User: A tyrosine on a helix is the landmark of the site I'm asking about, on a nuclear transport factor 2 family protein from Nocardia. The binder is a 125-residue nanobody.

Target: MGATRTRELFQQHLEYWKVGDLDGLMKDFHPDAFMISGTGVIKGLDNIRDFYAYVFEKVLPADVRAGLVFDKQQYEGDAVFSEWSGPGIVYAADTMVVRDNLKWCETFAAVYATGA

Starting nanobody: DVQLVESGGGLVNPGGSLRLSCAASGRISEDYAMGWFRQAPGKEREFVVAISWRGMTVDAVSLEGRFTISRDNAKNTVYLQINSLRPEDTAVYYCASVDFVKFFGGDVDAPDTYWGQGTLVTVSS

Expert: Any effect on binding described here comes from predicted structures, with nothing measured in a laboratory. Each mutant is compared with the template, meaning the best design so far, and residues are numbered sequentially along each chain, without an antibody scheme. The starting nanobody has no reliable placement on the target.

User: What does D107I in CDR3 do?

Expert: It comes out level in the prediction and is not kept. Binder Ile107 forms backbone-to-backbone hydrogen bonds with target Ala110 and Tyr112. Such bonds need no particular side chain, and here they bring no overall gain.

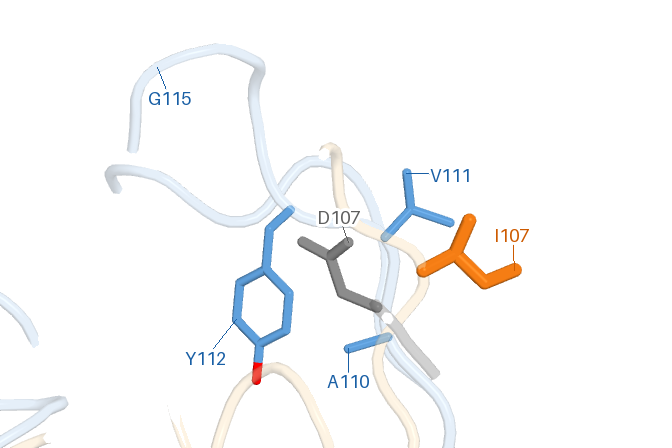
D107I with target Ala110, Val111 and Tyr112, showing the old side chain in gray, the new one in orange and target residues in blue. Dashes in these pictures mark polar contacts in a single prediction; the text counts only contacts that most of the models share.

User: And F104R, in the same loop?

Expert: That swap is expected to hurt. An aromatic ring gives way to a flexible, charged side chain, but neither version has a dependable pose, so contacts cannot explain the loss.

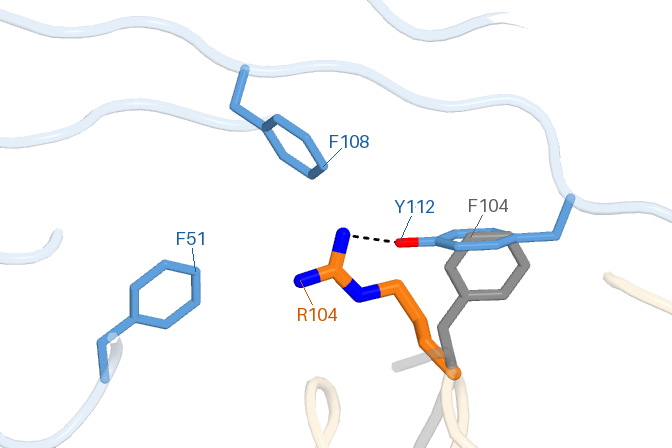
F104R with target Phe51, Phe108 and Tyr112, the old binder laid onto the new pose.

User: What about G55R with T57I in CDR2?

Expert: The prediction hardly moves, and the template stays. Binder Arg55 finds no lasting partner, while Ile57 only grazes target Val41, Ile42 and Asn47.

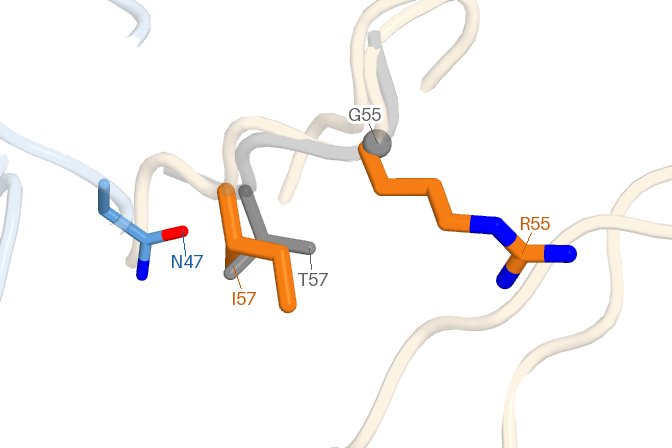
G55R and T57I with target Asn47.

User: How do F100Y and F103Y in CDR3 fare together?

Expert: This mutant comes out behind in the prediction. Each ring gains a hydroxyl, which can be costly to bury, but without a trustworthy pose before or after, the cause remains open.

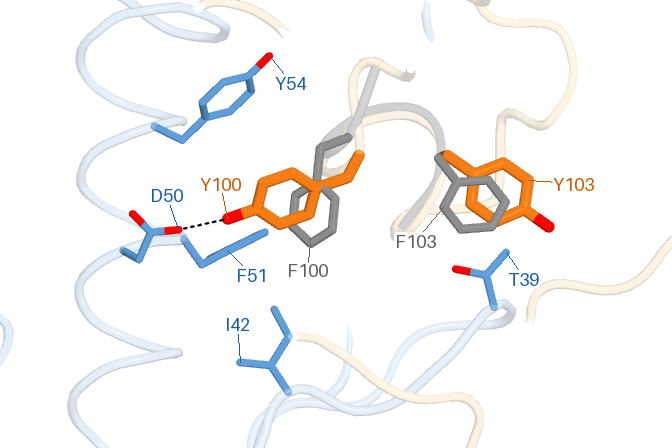
F100Y and F103Y with target Thr39, Ile42, Asp50, Phe51 and Tyr54.

User: What happens with V98I and G106Q, also in CDR3?

Expert: The modelled interface improves greatly, and this mutant becomes the template. The nanobody now takes a definite position, with its Gln106 resting against target Gly38. Glycine leaves the target's loop backbone exposed, which may suit a long side chain lying across it. Binder Ile98 has no consistent contact, though it could help shape CDR3. The swaps come together, so neither can claim the gain alone.

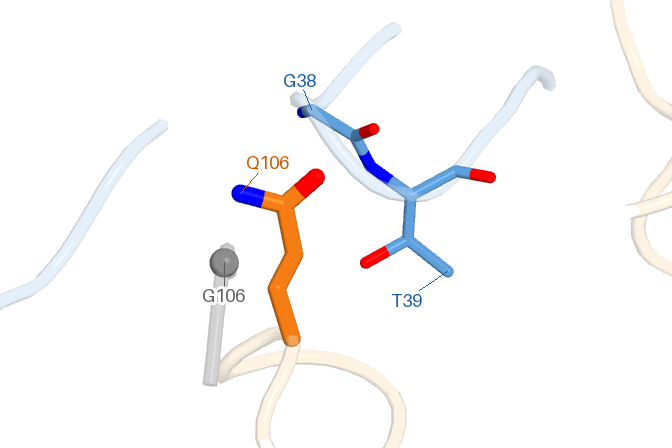
G106Q with target Gly38 and Thr39.

User: What about S52A with R54K in CDR2?

Expert: The prediction is a draw, so neither is kept. Binder Ser52 lies against target Tyr54, the landmark tyrosine, and Ala52 gives that up. Binder Arg54 has a salt bridge with target Glu57, whereas Lys54 merely brushes target Asp50.

Elsewhere, binder Glu30 gains a salt bridge with target Lys58 and binder Trp53 meets target Tyr54, while binder Asp31 and Phe100 stop packing against target Lys58 and Phe51, respectively. The gains and losses may cancel.

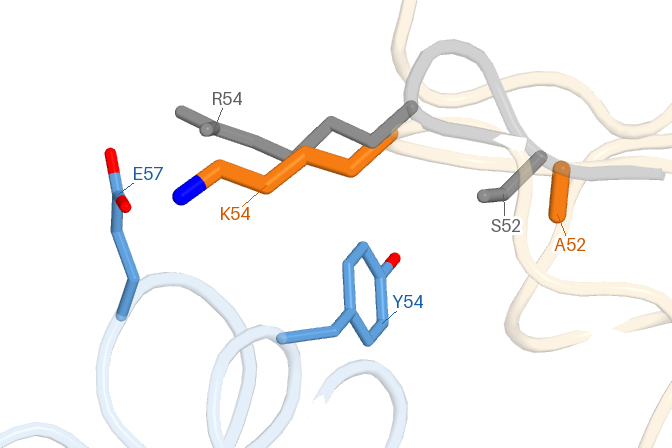
S52A and R54K with target Tyr54 and Glu57.

User: And A33F in CDR1?

Expert: It is expected to help, and it joins the template. Neither alanine nor phenylalanine here holds a contact with the target. However, binder Asp31 gains packing and a backbone hydrogen bond with target Tyr54, and binder Met56 reaches target Ile42. The larger side chain may act indirectly by bracing the binding loops.

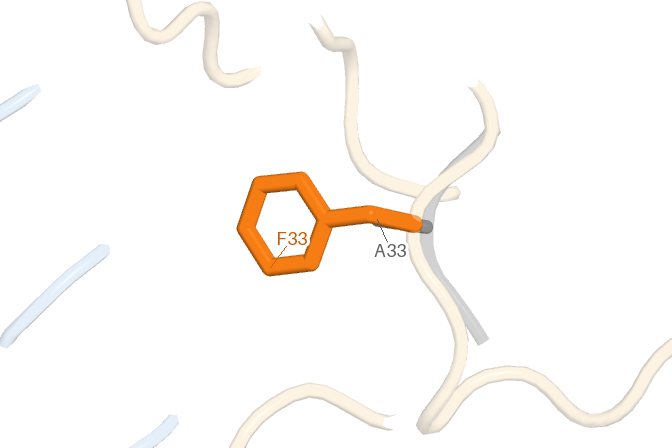
A33F, with no target residue near enough to draw.

User: What does F100W in CDR3 do?

Expert: Tryptophan comes out ahead in the prediction and is carried forward. Binder Phe100 sits against target Phe51, Tyr54, Val55 and Val59, and Trp100 keeps all but Val55. Its broader ring may cover this hydrophobic helical patch better. Binder Asp31 also trades its backbone hydrogen bond to target Tyr54 for a side-chain one, and stops packing against target Lys58.

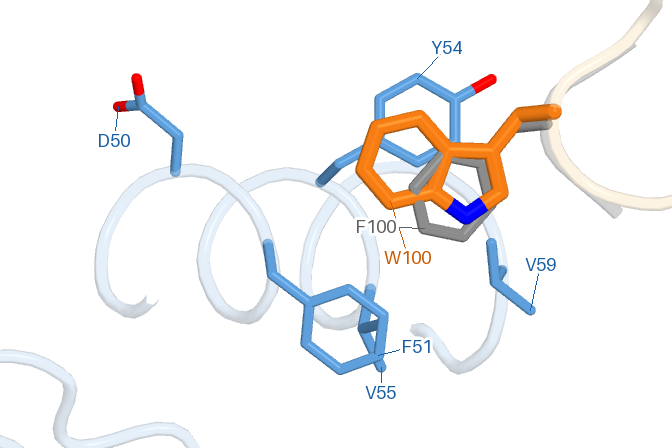
F100W with target Phe51, Tyr54, Val55 and Val59.

User: How does E30H in CDR1 fare?

Expert: The modelled interface deteriorates, so the template keeps Glu30. That glutamate only skims target Tyr54, while His30 makes a backbone hydrogen bond to it. Binder Ser52 also gains contact with the tyrosine, but binder Asp31 loses its hydrogen bond and packing there and leans on target Lys58. Binder Phe104 parts from target Ser37. These losses may outweigh the new bond.

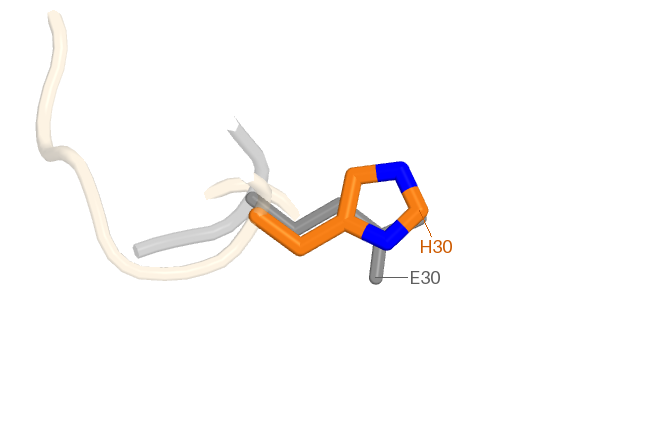
E30H, with no target residue in drawing range.

User: And G55Y in CDR2?

Expert: No real change is expected, and the swap is left out. Like the glycine, binder Tyr55 only grazes target Asn47, so the ring finds little to do.

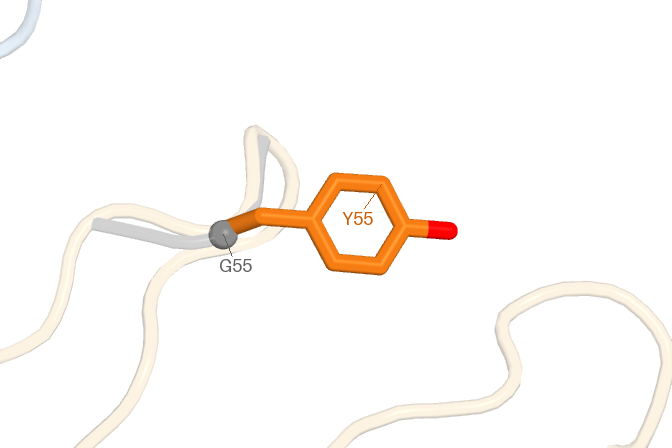
G55Y, with no target residue close enough to show.

User: What about R54H, next door?

Expert: It ties with the template in the prediction and is not adopted. In the current template, Arg54 makes just glancing contact with target Asp50, and His54 does the same. The positive charge appears dispensable.

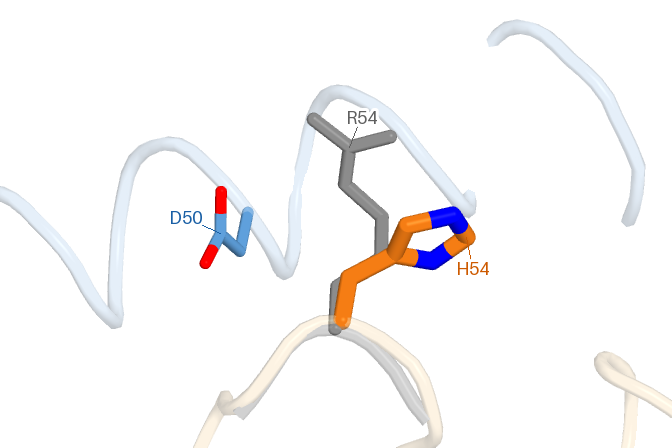
R54H with target Asp50.

User: What does E30I in CDR1 do?

Expert: It is expected to hurt badly. In place of the glutamate's faint touch on target Tyr54, binder Ile30 presses against target Lys58. Binder Asp31 adds packing on that lysine and a backbone hydrogen bond to the tyrosine. These added contacts do not explain the drop. Both histidine and isoleucine remove a negative charge near target Lys58, so lost electrostatic attraction is one possibility.

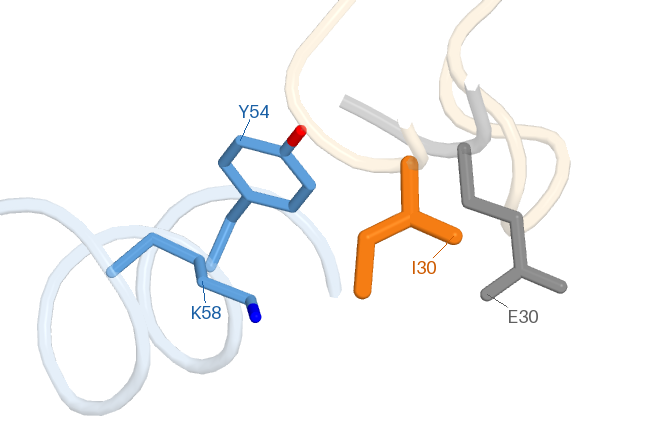
E30I with target Tyr54 and Lys58.

User: How about F103Q in CDR3?

Expert: The mutant comes out far behind in the prediction. Binder Phe103 lies against target Thr39 and hydrogen-bonds to it through the backbone, whereas Gln103 scarcely reaches it. The ring probably supplies a broad surface that a flexible amide cannot.

Binder Phe104 also loses target Ser37, and binder Asp31 exchanges its packing and side-chain bond with target Tyr54 for a backbone bond. New packing of binder Asp31 on target Lys58 and binder Val58 on target Ile42 does not compensate.

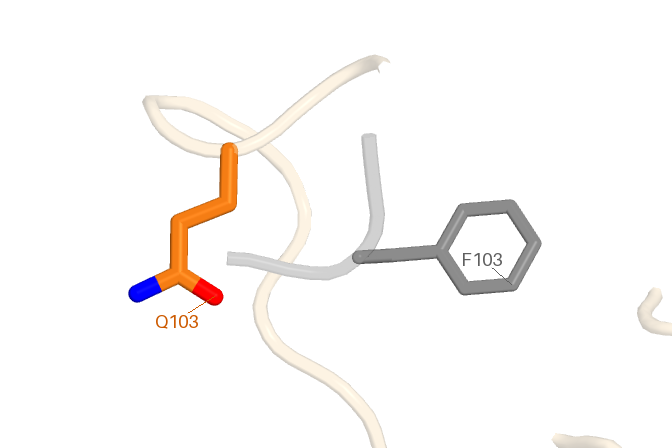
F103Q, the old binder laid onto the new pose, with no target residue near enough to draw.

User: And G105S with A110S, both in CDR3?

Expert: The modelled interface holds steady, and the template is unchanged. Neither original residue has a lasting contact. Binder Ser105 lightly touches target Tyr112 and binder Ser110 stays unengaged, so the hydroxyls seem to add little.

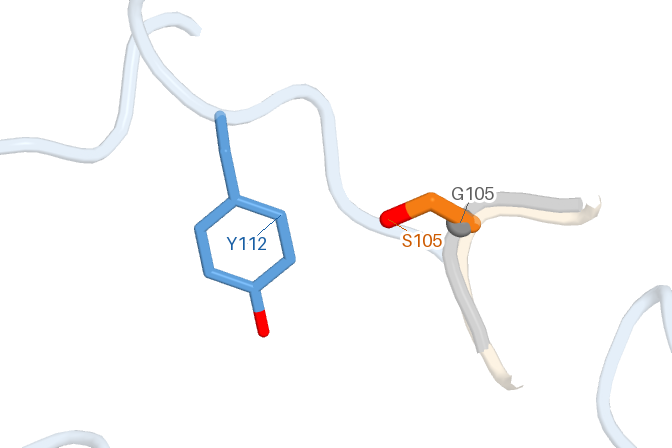
G105S with target Tyr112.

User: What about F103Y with F104L in that loop?

Expert: The modelled interface deteriorates sharply. Binder Tyr103 still rests on target Thr39, now hydrogen-bonding to that residue's backbone. Binder Phe104 spans target Ser37, Ile42, Phe51 and Phe108, but Leu104 keeps only Phe108 and picks up target Tyr112. Binder Gln106 loses target Thr39, and binder Asp31 is left with a backbone bond to target Tyr54.

Leucine may underfill the hydrophobic pocket. Yet F103Y also belongs to an earlier losing pair, so the blame cannot be assigned to one swap.

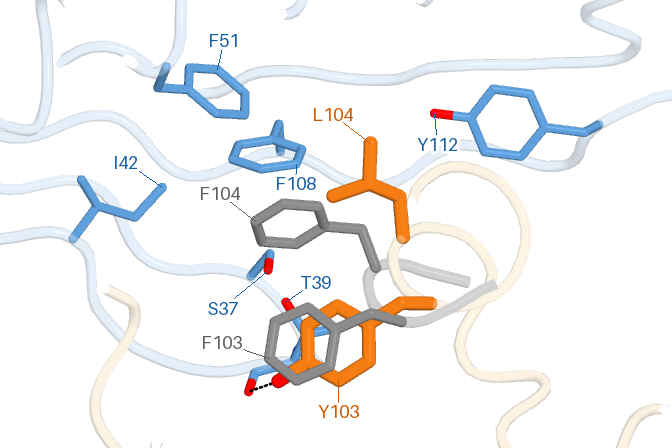
F103Y and F104L with target Ser37, Thr39, Ile42, Phe51, Phe108 and Tyr112.

User: How does G55H in CDR2 fare?

Expert: It is expected neither to help nor to hurt, so glycine stays. Binder His55 has the same marginal contact with target Asn47 as glycine and tyrosine, suggesting a tolerant position at the rim.

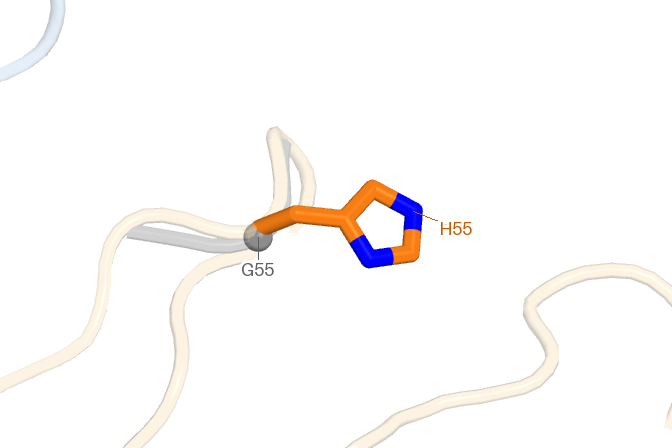
G55H, with no target residue within drawing distance.

User: And V58I in CDR2?

Expert: It falls far behind in the prediction. Binder Val58 sits on target Gly40, while Ile58 spreads over target Thr39, Gly40, Val41 and Ile42. Meanwhile, binder Asp31 loses its hydrogen bond and packing with target Tyr54 and settles against target Lys58, and binder Phe104 loses target Ser37. The extra carbon may wedge against the target's loop and shift the rest of the interface.

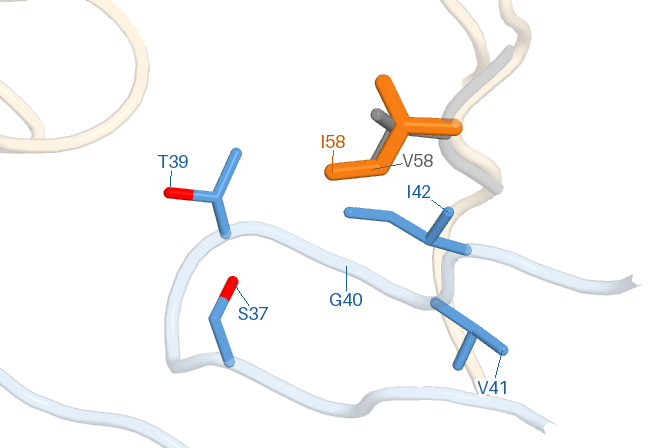
V58I with target Ser37, Thr39, Gly40, Val41 and Ile42.

User: Which design is best overall?

Expert: The template carrying A33F, V98I, F100W and G106Q. It comes out far ahead of the starting nanobody in the prediction, and its interface is modelled with confidence.

Its sequence: DVQLVESGGGLVNPGGSLRLSCAASGRISEDYFMGWFRQAPGKEREFVVAISWRGMTVDAVSLEGRFTISRDNAKNTVYLQINSLRPEDTAVYYCASIDWVKFFGQDVDAPDTYWGQGTLVTVSS

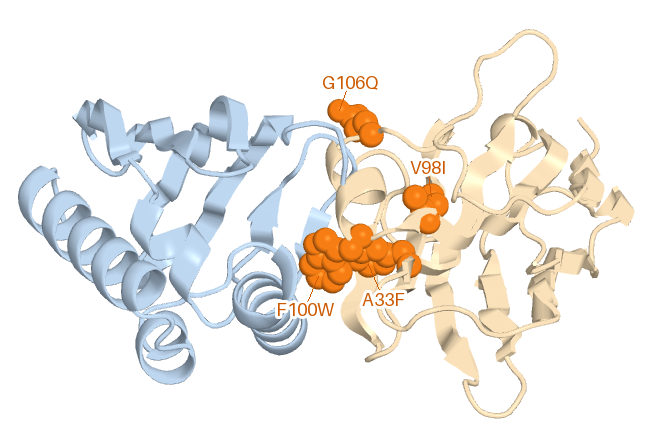
The whole final complex, with the target in pale blue, the binder in pale orange and side chains that differ from the start as orange spheres.

User: What does this target want from a binder?

Expert: The predictions favor large aromatic side chains in CDR3. Binder Trp100 covers target Phe51, Tyr54 and Val59, binder Phe103 lies on target Thr39, and binder Phe104 nestles among target Ser37, Ile42, Phe51 and Phe108. Beside them, binder Val101 meets target Val59 and Tyr112. Binder Gln106, favored jointly with Ile98, lies along target Gly38 and Thr39.

In CDR1 they favor acidic side chains, with Phe33 as likely indirect support. Binder Asp31 hydrogen-bonds to target Tyr54 and forms a salt bridge with target Lys58, and binder Glu30 beats both replacements despite its slight contact.

In and around CDR2, the modelled fit relies on a compact binder Val58 against target Gly40. Binder Met56 rests on the target helix at Asn47, Asp50 and Phe51, binder Thr57 hydrogen-bonds to target Asn47, and binder Asp59 pairs backbones with target Val41. Framework Phe47 and Val61 add packing on target Thr39 and Val41, respectively.

The swaps tried at binder positions 52, 54, 55, 105 and 110 make little predicted difference. The predictions argue against giving up binder Glu30, Phe103 or Phe104, and against enlarging Val58 to isoleucine, where extra local contacts come with losses elsewhere in the interface.